# Reading a nanobody interface on a MADF protein

The target is a MADF domain-containing protein from Obtectomera, and this sequence may be just one domain of it: MDKEDSIRLIQLYGSFKMLWDSKDPDHLNKSKREDCWRKISKEMKLPIPELKKKLDSLTGSYRREKSKQRKSNITGSGKDSFI

The site lies on its helices. The binder is a nanobody, which starts as: QVQLQESGGGLVMTGGSLRLSCAVSGRDSDDLSIAWFRQAPGKEREFVSGMLIIYRFTYSADSVKDRFTISRDKTKNTVYLQMNSLKPEDTAVYYCAADEDFDPGLLVDEDAYDYWGQGTQVTVSS

Predicted complex (target, then binder):
Amino acid sequence: MDKEDSIRLIQLYGSFKMLWDSKDPDHLNKSKREDCWRKISKEMKLPIPELKKKLDSLTGSYRREKSKQRKSNITGSGKDSFI
Amino acid sequence: QVQLQESGGGLVMTGGSLRLSCAVSGRDSDDLSIAWFRQAPGKEREFVSGMLIIYRFTYSADSVKDRFTISRDKTKNTVYLQMNSLKPEDTAVYYCAADEDFDPGLLVDEDAYDYWGQGTQVTVSS
Repeated sequence: MDKEDSIRLIQLYGSFKMLWDSKDPDHLNKSKREDCWRKISKEMKLPIPELKKKLDSLTGSYRREKSKQRKSNITGSGKDSFI
Repeated sequence: QVQLQESGGGLVMTGGSLRLSCAVSGRDSDDLSIAWFRQAPGKEREFVSGMLIIYRFTYSADSVKDRFTISRDKTKNTVYLQMNSLKPEDTAVYYCAADEDFDPGLLVDEDAYDYWGQGTQVTVSS
């Protein structure tokens, strides 16, 4: 996925407020969430699992999880989540 | 370190316009999400408008989305809040804030922001 596609994914995801805003009345509605993901998948022409993985990378969720793991283990050894 | 300096506040009549500036130093704004928050006297600070800069994604609170526009000048490393059709209820101290995450859900969350400006006063008179 190139830079242009990454920008498009973020913008498309951001247009569905209910997916990311916990105060949205529909945020916990599983059926409506699946509808949003189907629309994103159709527009991007990519499978939903792949889009979710890429989105986590683009939004920094992976980097945030890695930072928490580093803080809990001052000297990184075989306990890192990537081993 | 990231430092933020707001400017452009002042007194304006109802229906008027102001442009606020948030000058970013210490970091390229491409690496940041930047948002404007405001706090009126006796009220809690609230989200106004924000931008995931490198993704060119913007989001504004419903109360201002038709009147306020957030933008960025890359050469000046500065984020702007253009405020049109101002109302007395827009009177507040306006703060810019910056964060390193690009999650739309964190854009509206004041607790997600590590860097804050000192604020600029906007007063809208009738």

Numbering runs sequentially along each chain. Every structure and binding effect here is computed, not measured. Each round makes changes to the binder and is compared with the parent sequence, the best design so far.

## CDR2 and CDR3 against the helices

Q: Is L52->P + F102->Y expected to increase the binder's affinity?

A: No; a large decrease is expected. In the parent sequence, L52 in CDR2 grazes target I10, while F102 in CDR3 packs against target T59 and shares a backbone hydrogen bond with it. The variant cannot be placed reliably. Proline may distort CDR2, but either change could be responsible.

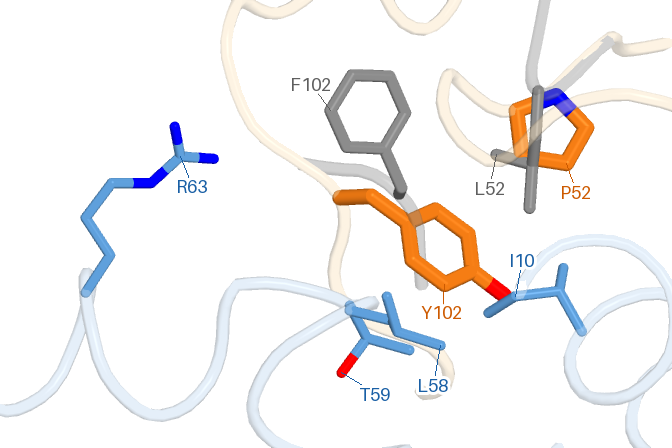
L52->P + F102->Y laid over the parent pose, with old side chains gray, new ones orange and target I10, L58, T59 and R63 blue. Only one of the repeated predictions is pictured each time, with dashes for its possible hydrogen bonds; the description keeps to bonds found in a majority of the models.

Q: After R56->G + D101->E + F102->T, how well does this binder bind?

A: Probably far less well. The parent's R56, in CDR2, rests on target I7, and its D101, in CDR3, forms a salt bridge with target R64. Glycine removes the first side chain, glutamate lengthens the second and threonine replaces the ring beside target T59. No dependable pose emerges to separate their effects.

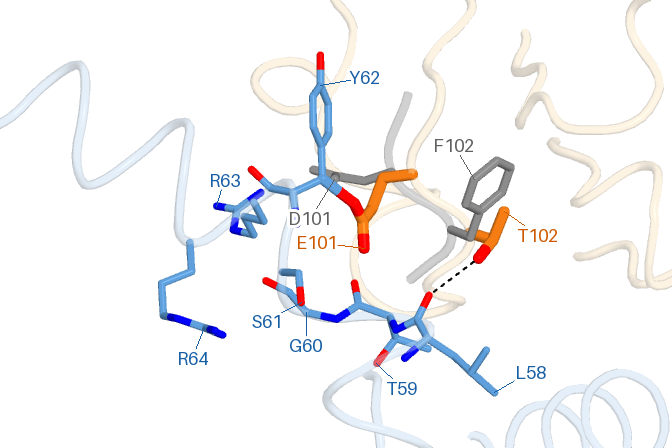
D101->E + F102->T near target T59, R63 and R64.

Q: Is Y55->F + F102->S + D103->T expected to be affinity-enhancing or affinity-reducing?

A: Expected to be reducing. Phenylalanine lacks the hydroxyl of binder Y55, which lies against target I7, I10 and L58 and hydrogen-bonds to the L58 backbone. The other changes alter two CDR3 residues touching target T59. With the pose uncertain, none can be singled out.

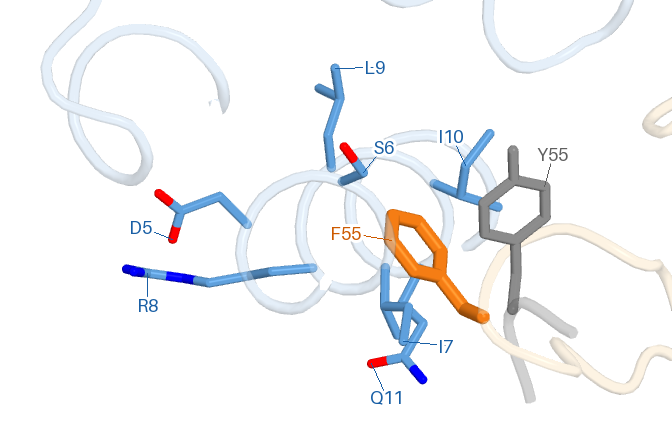
Y55->F laid over the parent pose near target I7, I10 and Q11.

Q: Suppose someone swapped in Y59->W + D103->N. Would that be an upgrade for binding?

A: No, the prediction is more of a wash. In CDR2, tryptophan trades tyrosine's hydrogen bond to target K17 for packing on it, and still meets target W20. Binder N103 touches target T59 as aspartate does. Small gains and losses elsewhere may cancel, and the parent sequence stays.

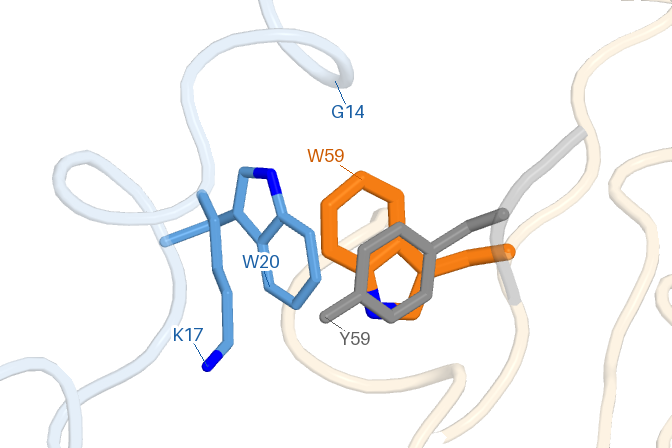
Y59->W beside target G14, K17 and W20.

Q: Does Y55->F + F57->Y + D101->G improve binding to the target?

A: Yes, the predicted gain is large, and this becomes the parent sequence. Binder F55 packs on target S6, I7 and I10, a largely nonpolar patch suited to a plain ring. The new Y57 in CDR2 keeps touching target G14, adds packing on Q11 and hydrogen-bonds to the G14 backbone.

Binder G101 gives up the salt bridge to target R64, but the pose shifts, and binder D99 and D103 pair with target K66 and R63. Since Y55->F also appears in the previous losing round, credit belongs to the combination.

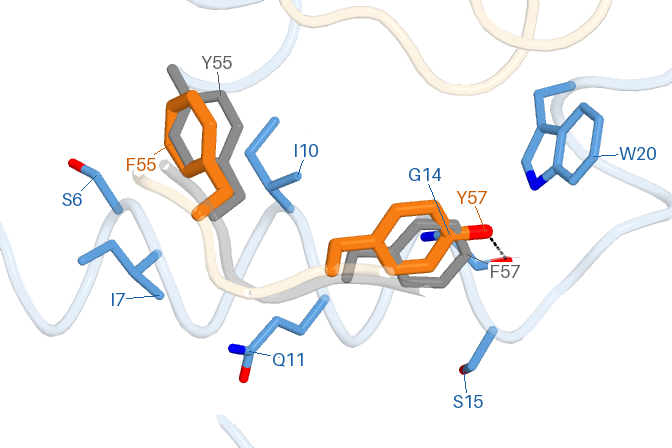
Y55->F + F57->Y against target S6, I7, I10, Q11 and G14.

## The helix face from target E4 to W20

Q: Does the F55->S + R56->D + A112->G variant enhance binding?

A: No, it is predicted to reduce binding sharply, and its placement is unreliable. Serine removes the ring covering target I7 and I10. The parent's R56 now forms a salt bridge with target E4, which aspartate would probably repel. Binder A112, in CDR3, only skims target K66 and R70, making it a less likely cause.

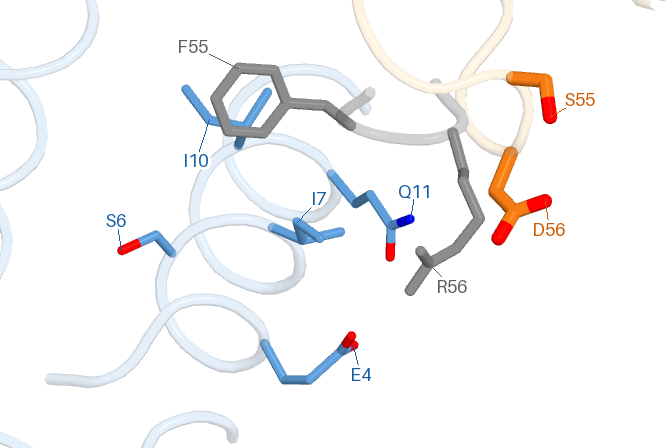
F55->S + R56->D laid over the parent pose near target E4, I7 and I10.

Q: Is L52->G + Y59->M + P104->L expected to increase affinity?

A: No; a steep decrease is expected, with no trustworthy pose. The parent's Y59 and its CDR3 residue P104 both rest on target W20, and P104 also meets target Y13 and G14. Replacing two rings with flexible side chains may loosen this cluster, while glycine at 52 may slacken CDR2.

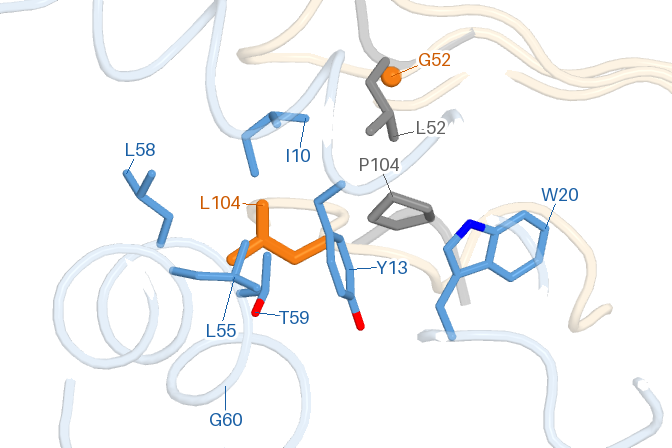
L52->G + P104->L laid over the parent pose near target I10, Y13 and W20.

Q: After I53->W + Y57->F + D103->S, how well does this binder bind?

A: Probably much less well. Phenylalanine cannot make binder Y57's hydrogen bond to target G14, and serine cannot keep the salt bridge to target R63. Binder I53 has no stable target contact, though tryptophan might crowd CDR2. Without a credible pose, these remain guesses.

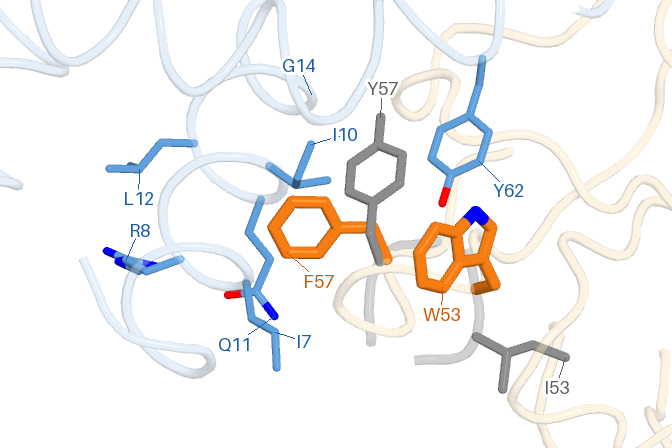
I53->W + Y57->F laid over the parent pose near target I10, Q11 and G14.

Q: Is R56->I + E100->D expected to be affinity-enhancing or affinity-reducing?

A: Expected to be strongly reducing. Binder I56 retains the backbone hydrogen bond to target Q11 but loses both the salt bridge to E4 and the packing on I7. Position 100, in CDR3, only brushes the target before and after, so losing arginine's charge and reach is the likelier explanation.

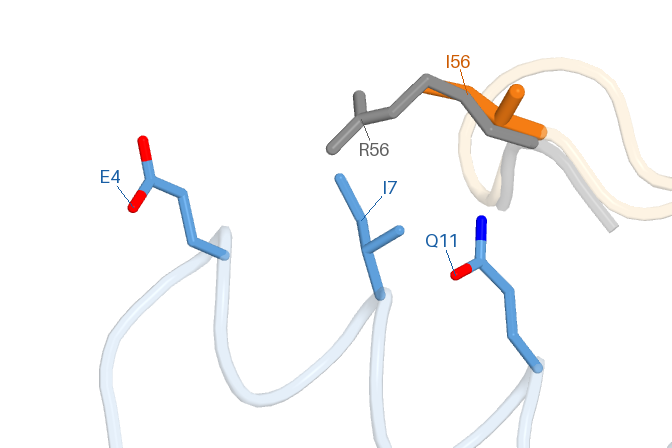
R56->I beside target E4, I7 and Q11.

## Around target W20, T59 and R63

Q: Suppose someone swapped in G101->T + F102->N + L106->G. Would that be an upgrade for binding?

A: No, binding is predicted to stay about level, and the parent sequence is kept. Binder F102 and L106 in CDR3 give up their packing on target Y62 and R63, and T101 makes only glancing contact. A new salt bridge from framework D62 to target K17 may compensate, or those large side chains may contribute little.

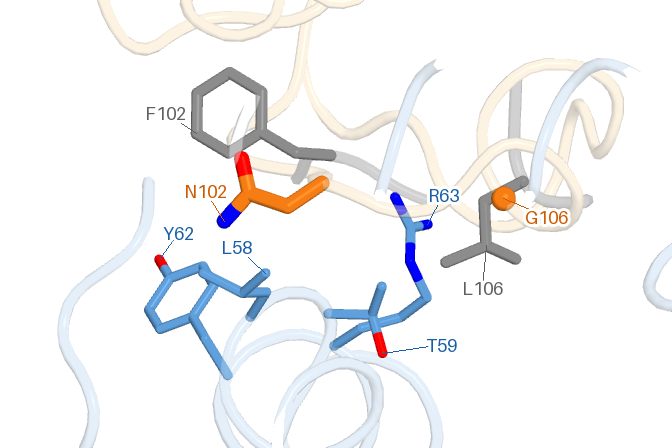
F102->N + L106->G near target T59, Y62 and R63.

Q: Does Y59->R + F102->Y improve binding to the target?

A: No, modelled binding is far worse. Binder R59 still reaches target W20 but loses K17, plausibly because both are positive. Binder Y102 no longer packs on target Y62. The disturbance extends to target Q11, which loses its hydrogen bond with binder R56 and its packing with Y57.

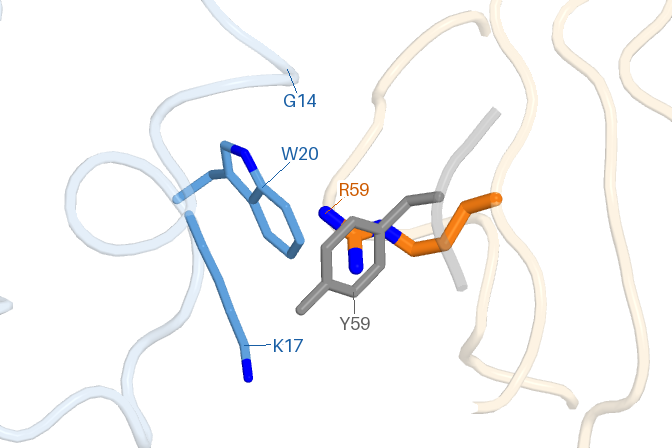
Y59->R beside target G14, K17 and W20.

Q: Does the F102->Q + G105->A variant enhance binding?

A: Yes, it is predicted to enhance binding, and it becomes the parent sequence. In CDR3, alanine's methyl group turns a faint touch on target W20 into real packing. Binder Q102 leaves target Y62 and only grazes I10 and T59. The methyl is the more visible gain, though it is not tested alone.

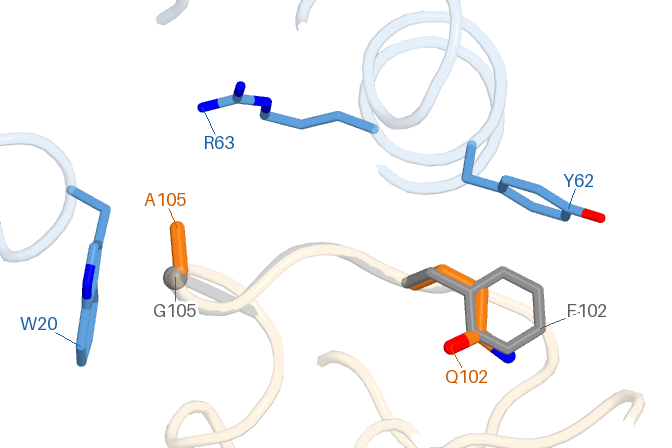
F102->Q + G105->A near target W20, Y62 and R63.

Q: Is F55->Y + Q102->L + A105->G expected to increase affinity?

A: No; a decrease is expected. The parent's F55 now covers target S6, I7, I10 and L58, whereas tyrosine keeps only I7 and I10. Binder G105 loses the packing on target W20, and L102 adds only light contact. This fits a preference for F55 and A105 without proving either.

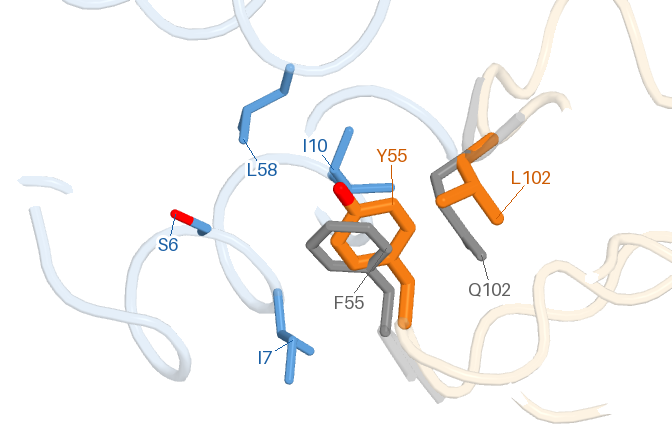
F55->Y + Q102->L near target S6, I7, I10 and L58.

Q: After R56->G + Q102->T + D103->G, how well does this binder bind?

A: Probably far less well. Binder G56 loses target E4 and I7 and hardly reaches Q11, G103 loses its packing on target T59, and the pose shifts. Binder T102 gains a hydrogen bond to the target L58 backbone, apparently too little to compensate.

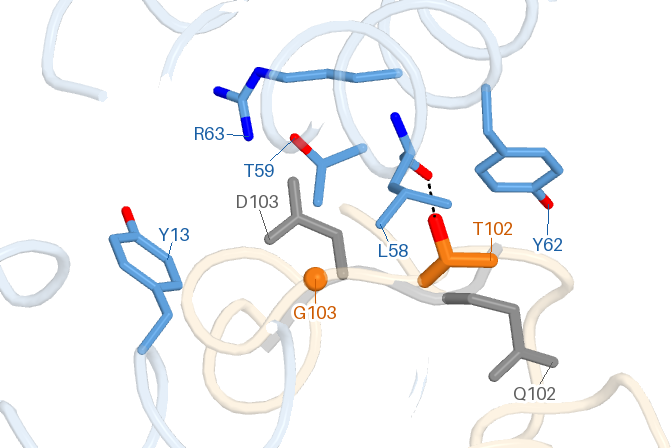
Q102->T + D103->G near target L58, T59 and R63.

Q: Is D99->T + D103->S + L106->D expected to be affinity-enhancing or affinity-reducing?

A: Expected to be enhancing, so this becomes the parent sequence. By now binder position 99 has no lasting target contact, with either side chain. Binder S103 preserves the packing on target T59, while D106 loses leucine's contact with target R63. Binder Y59 also loses its hydrogen bond to target K17, and the contacts do not explain the gain. Still, serine at 103 is evidently acceptable here, despite its earlier appearance in a losing variant.

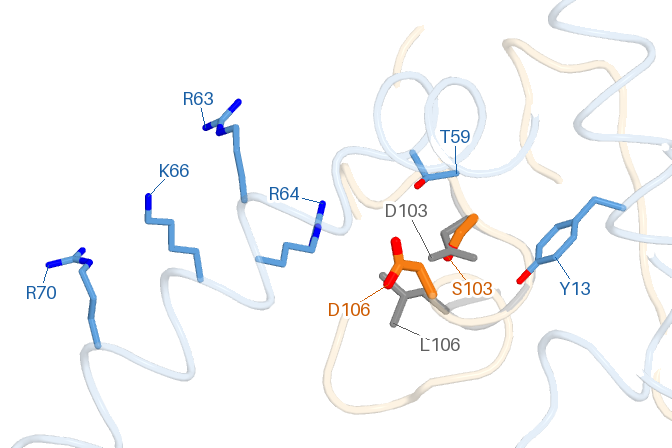
D103->S + L106->D near target T59, R63 and R64.

Q: Suppose someone swapped in P104->L + D106->Y. Would that be an upgrade for binding?

A: No, it is predicted to be a large downgrade. Binder L104 keeps target Y13 and W20 but loses G14. Binder Y106 adds packing on target R63 and R64, yet gives up a negative charge near them. Both variants carrying P104->L fare badly, suggesting that proline's compact, rigid ring matters.

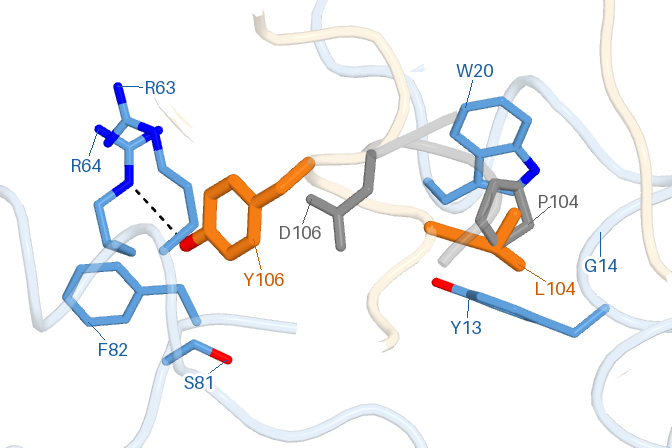
P104->L + D106->Y near target Y13, G14, W20, R63 and R64.

## What this target wants from a binder

The best design carries Y55->F + F57->Y + D99->T + D101->G + F102->Q + D103->S + G105->A + L106->D. It has a confidently modelled interface and is predicted to bind far better than the start.

Its sequence is: QVQLQESGGGLVMTGGSLRLSCAVSGRDSDDLSIAWFRQAPGKEREFVSGMLIIFRYTYSADSVKDRFTISRDKTKNTVYLQMNSLKPEDTAVYYCAATEGQSPADLVDEDAYDYWGQGTQVTVSS

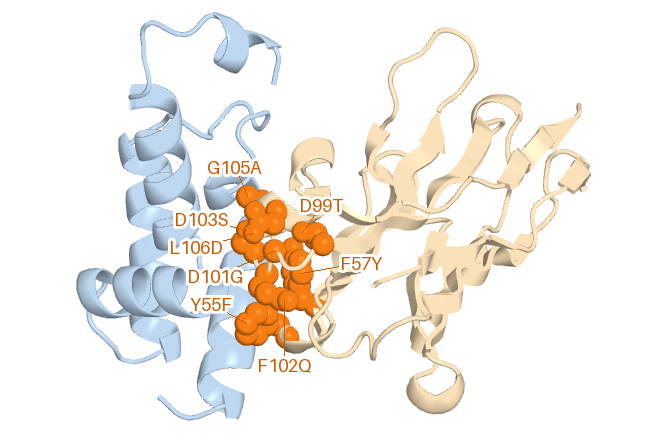
The whole final complex, with the target pale blue, the binder pale orange and side chains that differ from the start as orange spheres.

In CDR2, the predictions favor phenylalanine at 55 over target I7, I10 and L58, arginine at 56 reaching target E4, and tyrosine at 57 hydrogen-bonding to target G14. The backbones of 55 and 56 both bond to target Q11. Position 59 appears to need an aromatic ring against target K17 and W20, and framework D62 supplies a negative partner for K17.

In CDR3, they favor proline at 104 against target Y13, G14 and W20, with A105 and V108 also beside W20, and a small polar residue at 103 on target T59. Large hydrophobic side chains appear unnecessary at 102 and 106.

The predictions argue against replacing binder R56 or P104, removing the ring at 55 or 59, placing a positive charge beside target K17, and putting proline or glycine at 52. Because every round combines changes, these preferences are inferences from patterns across variants.